Biochemist: A glutamate flanked by tryptophan and phenylalanine sits in a loop of our target, 8-oxo-dGTP diphosphatase from Gammaproteobacteria. What does a nanobody need to fit the site around it?

The target is: MKQVDVAVGIIKRESQTYICKRPEDKHQGGLWEFPGGKIEVGESVAQALSRELHEEVAIRVHSTEEFMRIEHDYGDKHVCLHIHTVADFSGEPHGAEGQQGAWVDIAALNDYAFPEANVAIINKLLEQS

The starting nanobody is: EVQLVESGGGLVQPGGSLTLSCAASGFTISNLMMAWYRQAPGKKRELVAYISASGRTNYMKSVKGRFTISRDNAKNSVYLQMNSLRAEDTAVYYCAAPLGPAVGDYWGQGTLVTVSS

Predicted starting complex, target first:
Amino acid sequence: MKQVDVAVGIIKRESQTYICKRPEDKHQGGLWEFPGGKIEVGESVAQALSRELHEEVAIRVHSTEEFMRIEHDYGDKHVCLHIHTVADFSGEPHGAEGQQGAWVDIAALNDYAFPEANVAIINKLLEQS
Amino acid sequence: EVQLVESGGGLVQPGGSLTLSCAASGFTISNLMMAWYRQAPGKKRELVAYISASGRTNYMKSVKGRFTISRDNAKNSVYLQMNSLRAEDTAVYYCAAPLGPAVGDYWGQGTLVTVSS
Repeated sequence: MKQVDVAVGIIKRESQTYICKRPEDKHQGGLWEFPGGKIEVGESVAQALSRELHEEVAIRVHSTEEFMRIEHDYGDKHVCLHIHTVADFSGEPHGAEGQQGAWVDIAALNDYAFPEANVAIINKLLEQS
Repeated sequence: EVQLVESGGGLVQPGGSLTLSCAASGFTISNLMMAWYRQAPGKKRELVAYISASGRTNYMKSVKGRFTISRDNAKNSVYLQMNSLRAEDTAVYYCAAPLGPAVGDYWGQGTLVTVSS
């Protein structure tokens, strides 16, 4: 069974978080998501988030904090999502890869369509707000 | 081998109905979100509907009230009931298992739906 580790960034400012919508013709097109990507060999979660968030939304991450860890078994692979909050960053997030993005109130996250893996993230965010 | 195989497409008159089926093999869908996408000639692929592992559904605005997504985990299958079909529904319809960021998706090969008089 193949192991896949993914870093997921909850970019936060006050009561808002920045989320992205994938273009319709890409993987998970038409759904909103928290930005992130695969953790490469030798990277920490924070290093992967710094690299991915700079590439995807053009911010410079200064630190991250562990938020949750989600595991899924998809039959042929085991996936671990390492979710960190990112509140200490510089720059203004935007769709650096041409994707749509928005700052949204955490309290309103249930108004947005997310993949199944992100639902648990949203539920925990709502419980803590 | 992981596969999603769509069936049930075809030619139908405006106002007609079709049921699309998607059979999964090589993995189990019971704990996964499943989705239907469509792509009309010369257009971007678009999300039509999804159904969560727990049965929560969502639809694009133009199909809400006309299309119903469903799942049968015992048969490892997903369905799209399409009613009141319109010409703009003409597209190749794809079944997908969207697995999350950086993991990727499983996709079917597609089944053509043509709505024409």

Structural biologist: Every structure and change in binding here comes from computation, with nothing measured. Numbering runs sequentially along each chain, without an antibody scheme. The starting nanobody, our first baseline, has no reliable placement on the target.

Biochemist: What comes of L32Y in CDR1 with L99F in CDR3?

Structural biologist: The pair is expected to hurt. Both leucines become larger aromatics, but neither design docks convincingly, so contacts cannot explain why. The baseline stays.

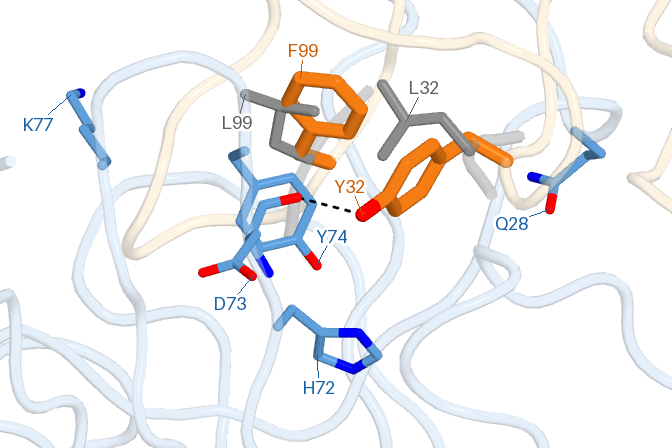
L32Y and L99F near target Q28, H72, D73, Y74 and K77, with old side chains gray, new ones orange and target residues blue. In every panel, a dashed line is a polar contact in that particular model; a bond that most other predictions lack is treated as absent in the text.

Biochemist: And T28R in CDR1?

Structural biologist: Predicted binding is about the same. A long, positive side chain replaces a small polar one, yet the placement remains uncertain. Threonine stays.

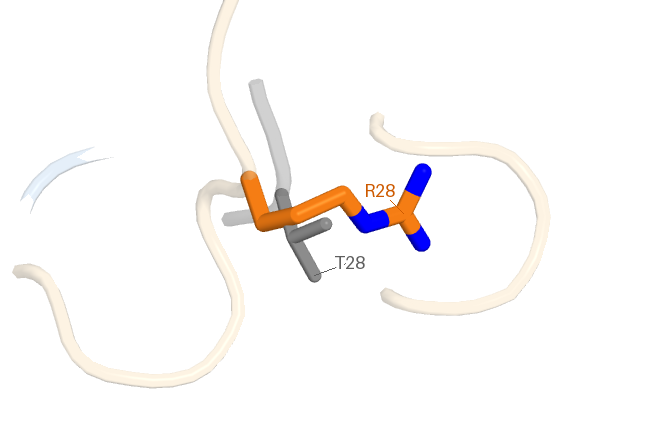
T28R, with no target residue close enough to draw.

Biochemist: What about P101K and V103I, both in CDR3?

Structural biologist: This design is far more likely to bind, by the model, and becomes the baseline. A credible pose appears, with K101 forming salt bridges to target E56 and E97 and a backbone hydrogen bond to E33, the glutamate you mention. I103 rests against target Y74, V79 and L81, its backbone bonding to K77. A positive charge among acids and a hydrophobe on a nonpolar patch both make sense, though their contributions cannot be separated.

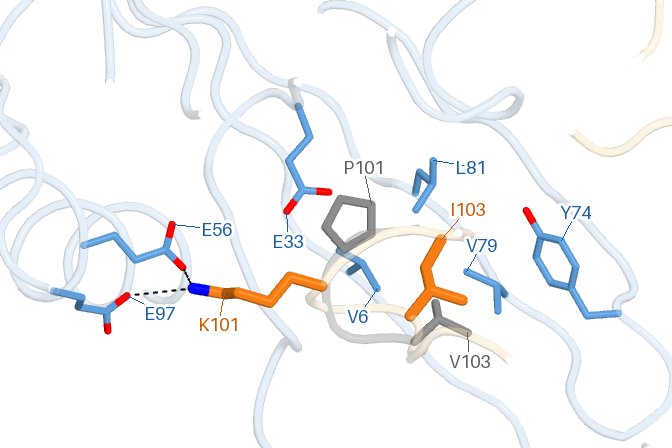
P101K and V103I among target E33, E56, Y74, V79, L81 and E97.

Biochemist: How does D105W in CDR3 fare?

Structural biologist: It is predicted to weaken binding and is dropped. Aspartate pairs with target R22, despite lying near the like-charged E24. Tryptophan instead contacts target H27 and Q28, hydrogen bonding to H27, while binder Y37 trades its bond to target D25 for one to G29. The new contacts apparently fail to repay the lost salt bridge.

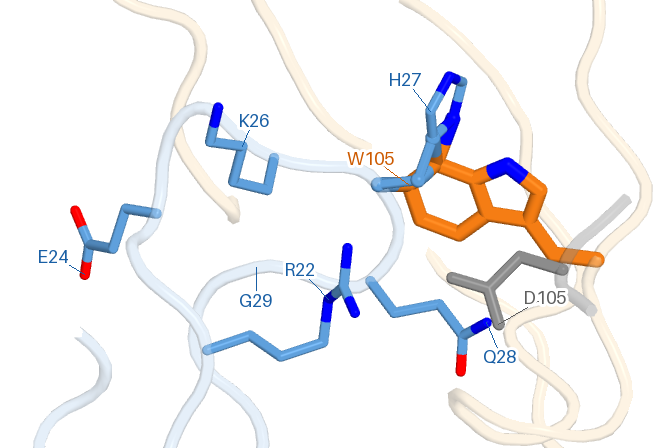
D105W beside target R22, E24, H27 and Q28.

Biochemist: Suppose T28R comes with P98V in CDR3?

Structural biologist: Together they are expected to help, and both enter the baseline. Where threonine has no lasting contact, R28 makes a backbone-to-backbone hydrogen bond with target Y74. V98 keeps proline's contact with target L31 and adds P115. These gains plausibly outweigh losses elsewhere, including I103's contact with target L81, but neither mutation earns sole credit.

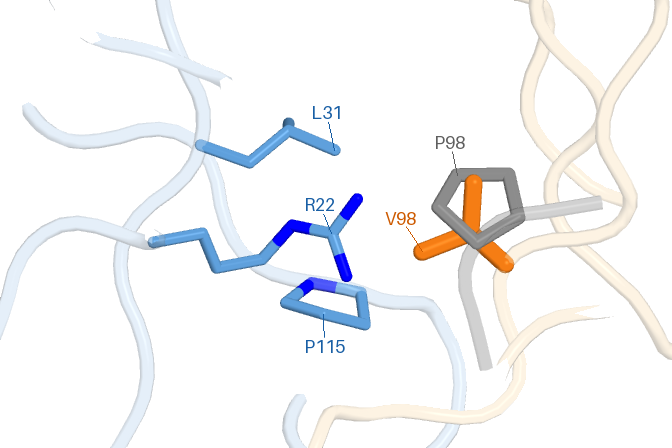
P98V near target R22, L31 and P115.

Biochemist: What follows from F27R in CDR1 with K101Y?

Structural biologist: Binding is predicted to weaken sharply, so neither stays. Position 27 leaves target D76 for D73 and Y74. Y101 keeps the backbone bond to target E33 and reaches V6, V8, F34, L81 and N118, but the E97 salt bridge disappears. The pose shifts, and binder V2 and A102 lose contacts. Extra aromatic packing may be a poor substitute for charge here.

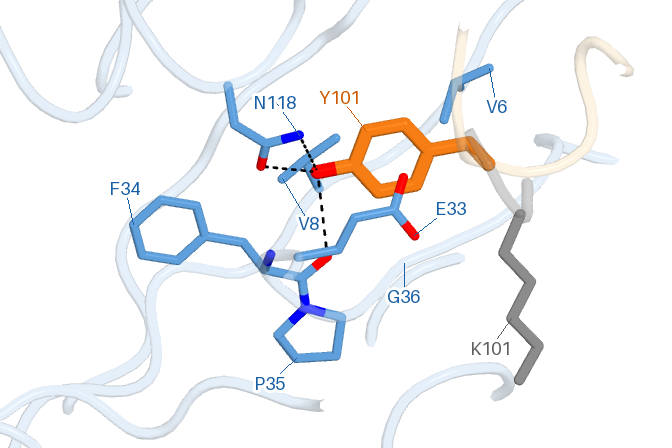
K101Y among target V6, V8, E33, F34 and N118.

Biochemist: And a round with Y50V in CDR2 and Y106K in CDR3?

Structural biologist: The model makes that design less likely to bind, and the baseline holds. Y50 spans target L31 and A113, whereas the shorter valine reaches only L31. Y106 lies against target D76 and hydrogen bonds to it; lysine forms a salt bridge there and contacts Y74. That looks reasonable chemically, so the cost may lie in losing either ring's packing.

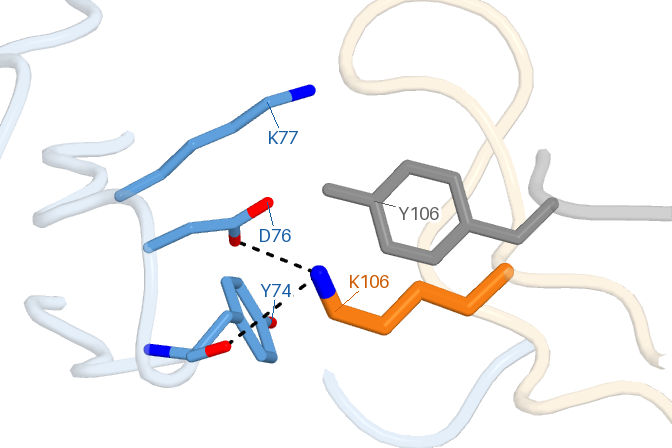
Y106K beside target Y74, D76 and K77.

Biochemist: What does G100L in CDR3 do?

Structural biologist: It is predicted to strengthen binding and joins the baseline. Glycine only grazes target R22 and E33, while leucine nestles against E33, L81, P115 and A117. Binder I103 also gains contact with target V6. This lone mutation earns the credit, probably by filling a largely nonpolar hollow.

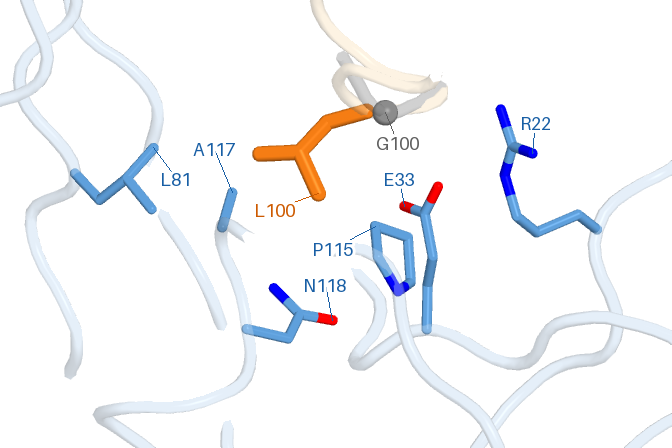
G100L among target R22, E33, L81, P115 and A117.

Biochemist: How about M33H in CDR1 together with Y106K?

Structural biologist: They are expected to hurt badly and are discarded. In the baseline, M33 covers target L31 and P115, and Y106 hydrogen bonds to target D76 and K77. The mutant has no trustworthy pose. Polar histidine may suit methionine's greasy patch poorly, especially as the earlier Y106K design still docks, but that is inference.

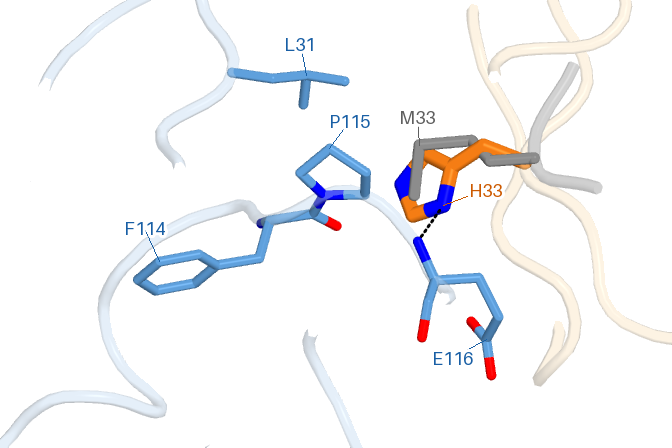
M33H near target L31, F114, P115 and E116.

Biochemist: What happens with R28S and D105G?

Structural biologist: Binding becomes much less likely, by the model, so the baseline stands. R28 by now has a salt bridge to target D73 alongside its Y74 backbone bond; serine holds neither. G105 gives up the bridge to target R22 and merely brushes H27. The pose shifts, perhaps because both charged anchors go at once.

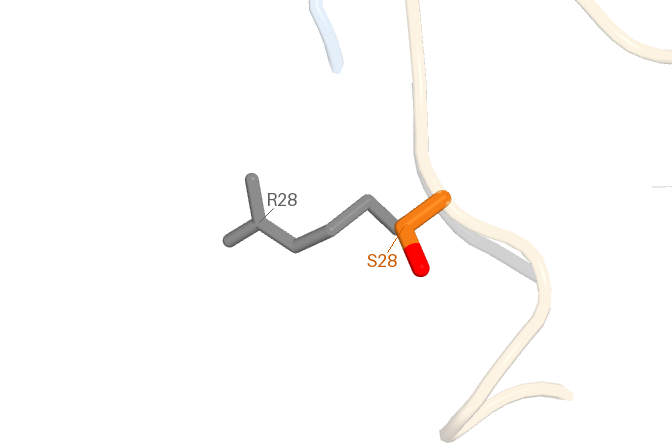
R28S with the old binder laid onto the new pose and no target residue close enough to draw.

Biochemist: And S52T in CDR2 with L100I?

Structural biologist: The prediction is weaker binding, and neither is kept. Serine and threonine alike skim target E116. Isoleucine touches target V6 but loses leucine's contacts with E33, L81, P115 and A117, while binder I103 loses target V6. Branching nearer the backbone may fit the hollow less well, although S52T could contribute.

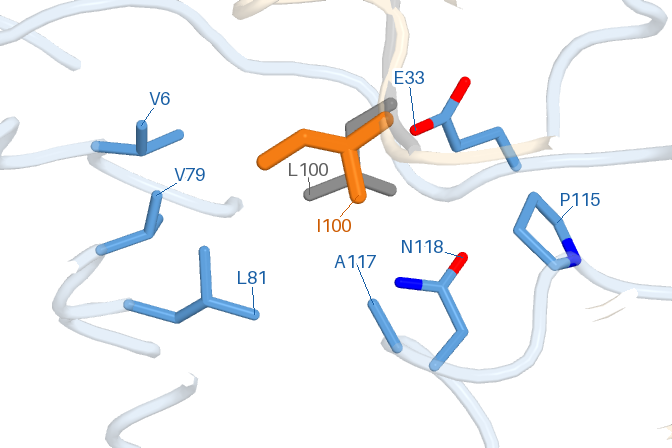
L100I among target V6, E33, L81, P115 and A117.

Biochemist: Where does Y50A with L100R lead?

Structural biologist: To much weaker predicted binding, leaving the baseline unchanged. Alanine loses hold of target L31 and A113. R100 still contacts target E33 and L81 and bonds to the F34 backbone, but abandons P115 and A117. Binder R28 also loses its links to target D73 and Y74. Thinner nonpolar packing is a plausible cause.

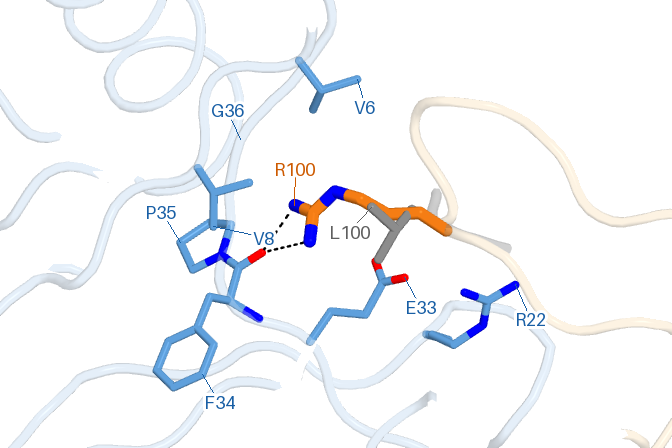
L100R near target V6, R22, E33 and F34.

Biochemist: What of Y50T with V98T?

Structural biologist: That pair is expected to hurt greatly and is set aside. T50 makes no persistent contact, and T98 leaves target L31 and P115 for Q28. Binder F27 and R28 lose their contacts too. Threonine resembles valine in shape, so its hydroxyl may be unwelcome there, but the missing tyrosine confounds the comparison.

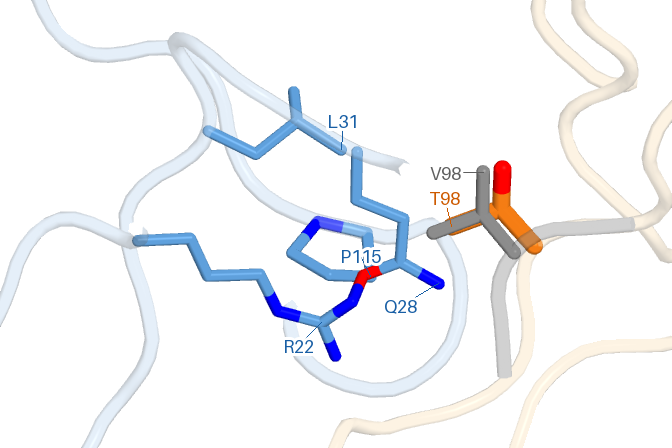
V98T beside target R22, Q28, L31 and P115.

Biochemist: How does the round with R28Y and Y50Q go?

Structural biologist: By the model, it is less likely to bind, so both are dropped. Y28 preserves the backbone bond to target Y74 and touches G75, but cannot form the D73 salt bridge. Q50 scarcely reaches target G29, L31 and A113, and binder M33 slips off target P115. Lost charge, lost packing or both could be responsible.

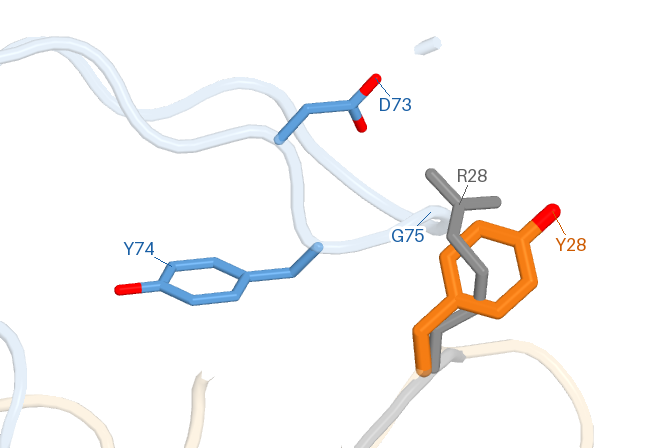
R28Y beside target D73, Y74 and G75.

Biochemist: And K101P with I103V, restoring the starting residues?

Structural biologist: They are predicted to weaken binding greatly, and the baseline remains. Proline leans on target R22 and E33 but lacks lysine's charge and backbone NH, losing the E97 bridge and the E33 hydrogen bond. V103 keeps target V79 while exchanging V6 for V4 and K77. Binder F27 and R28 also let go, suggesting that this stretch of CDR3 helps seat CDR1.

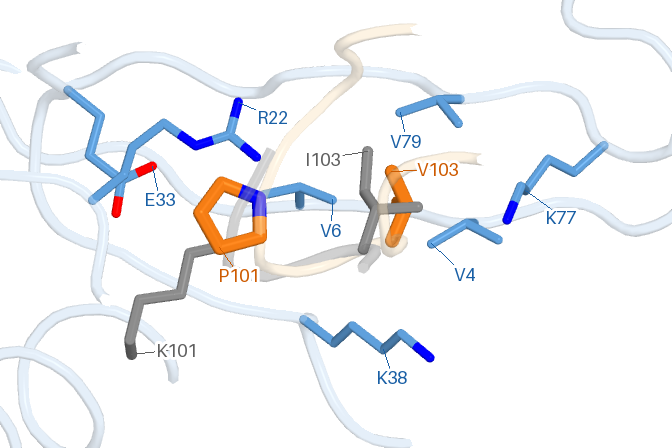
K101P and I103V among target V4, V6, R22, E33, K77 and V79.

Biochemist: Which design comes out best overall?

Structural biologist: The one carrying T28R, P98V, G100L, P101K and V103I. Its modelled interface is confident, and it is predicted to be far more likely to bind than the start.

Its sequence is: EVQLVESGGGLVQPGGSLTLSCAASGFRISNLMMAWYRQAPGKKRELVAYISASGRTNYMKSVKGRFTISRDNAKNSVYLQMNSLRAEDTAVYYCAAVLLKAIGDYWGQGTLVTVSS

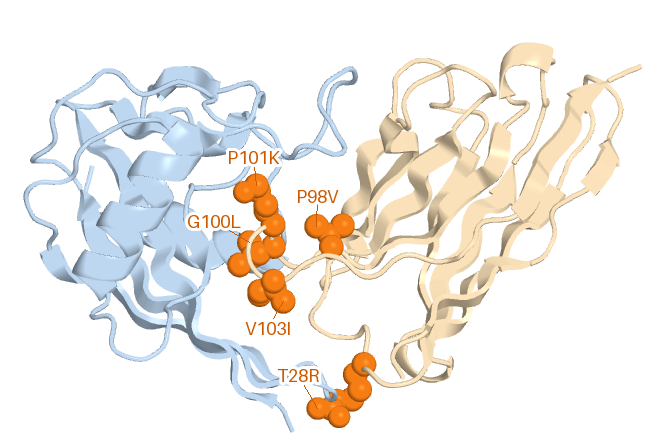
The whole final complex, with the target pale blue, the binder pale orange and side chains that differ from the start as orange spheres.

Biochemist: So what does this target want from a binder?

Structural biologist: The predictions favor a CDR3 combining charge with fitted hydrophobes: lysine at 101 toward target E33 and E97, leucine at 100 against target L81, P115 and A117, isoleucine at 103 on target V6 and V79, and aspartate at 105 opposite target R22. Around it, they favor binder M33, Y50 and V98 covering the target's L31 patch, with binder R28 and Y106 holding target D73 and D76.

They disfavor removing those charges, shrinking Y50, making the hydrophobic positions polar, or changing the branching at 100. Since most mutations come in pairs, the clearest individual preferences are leucine over glycine at 100 and aspartate over tryptophan at 105.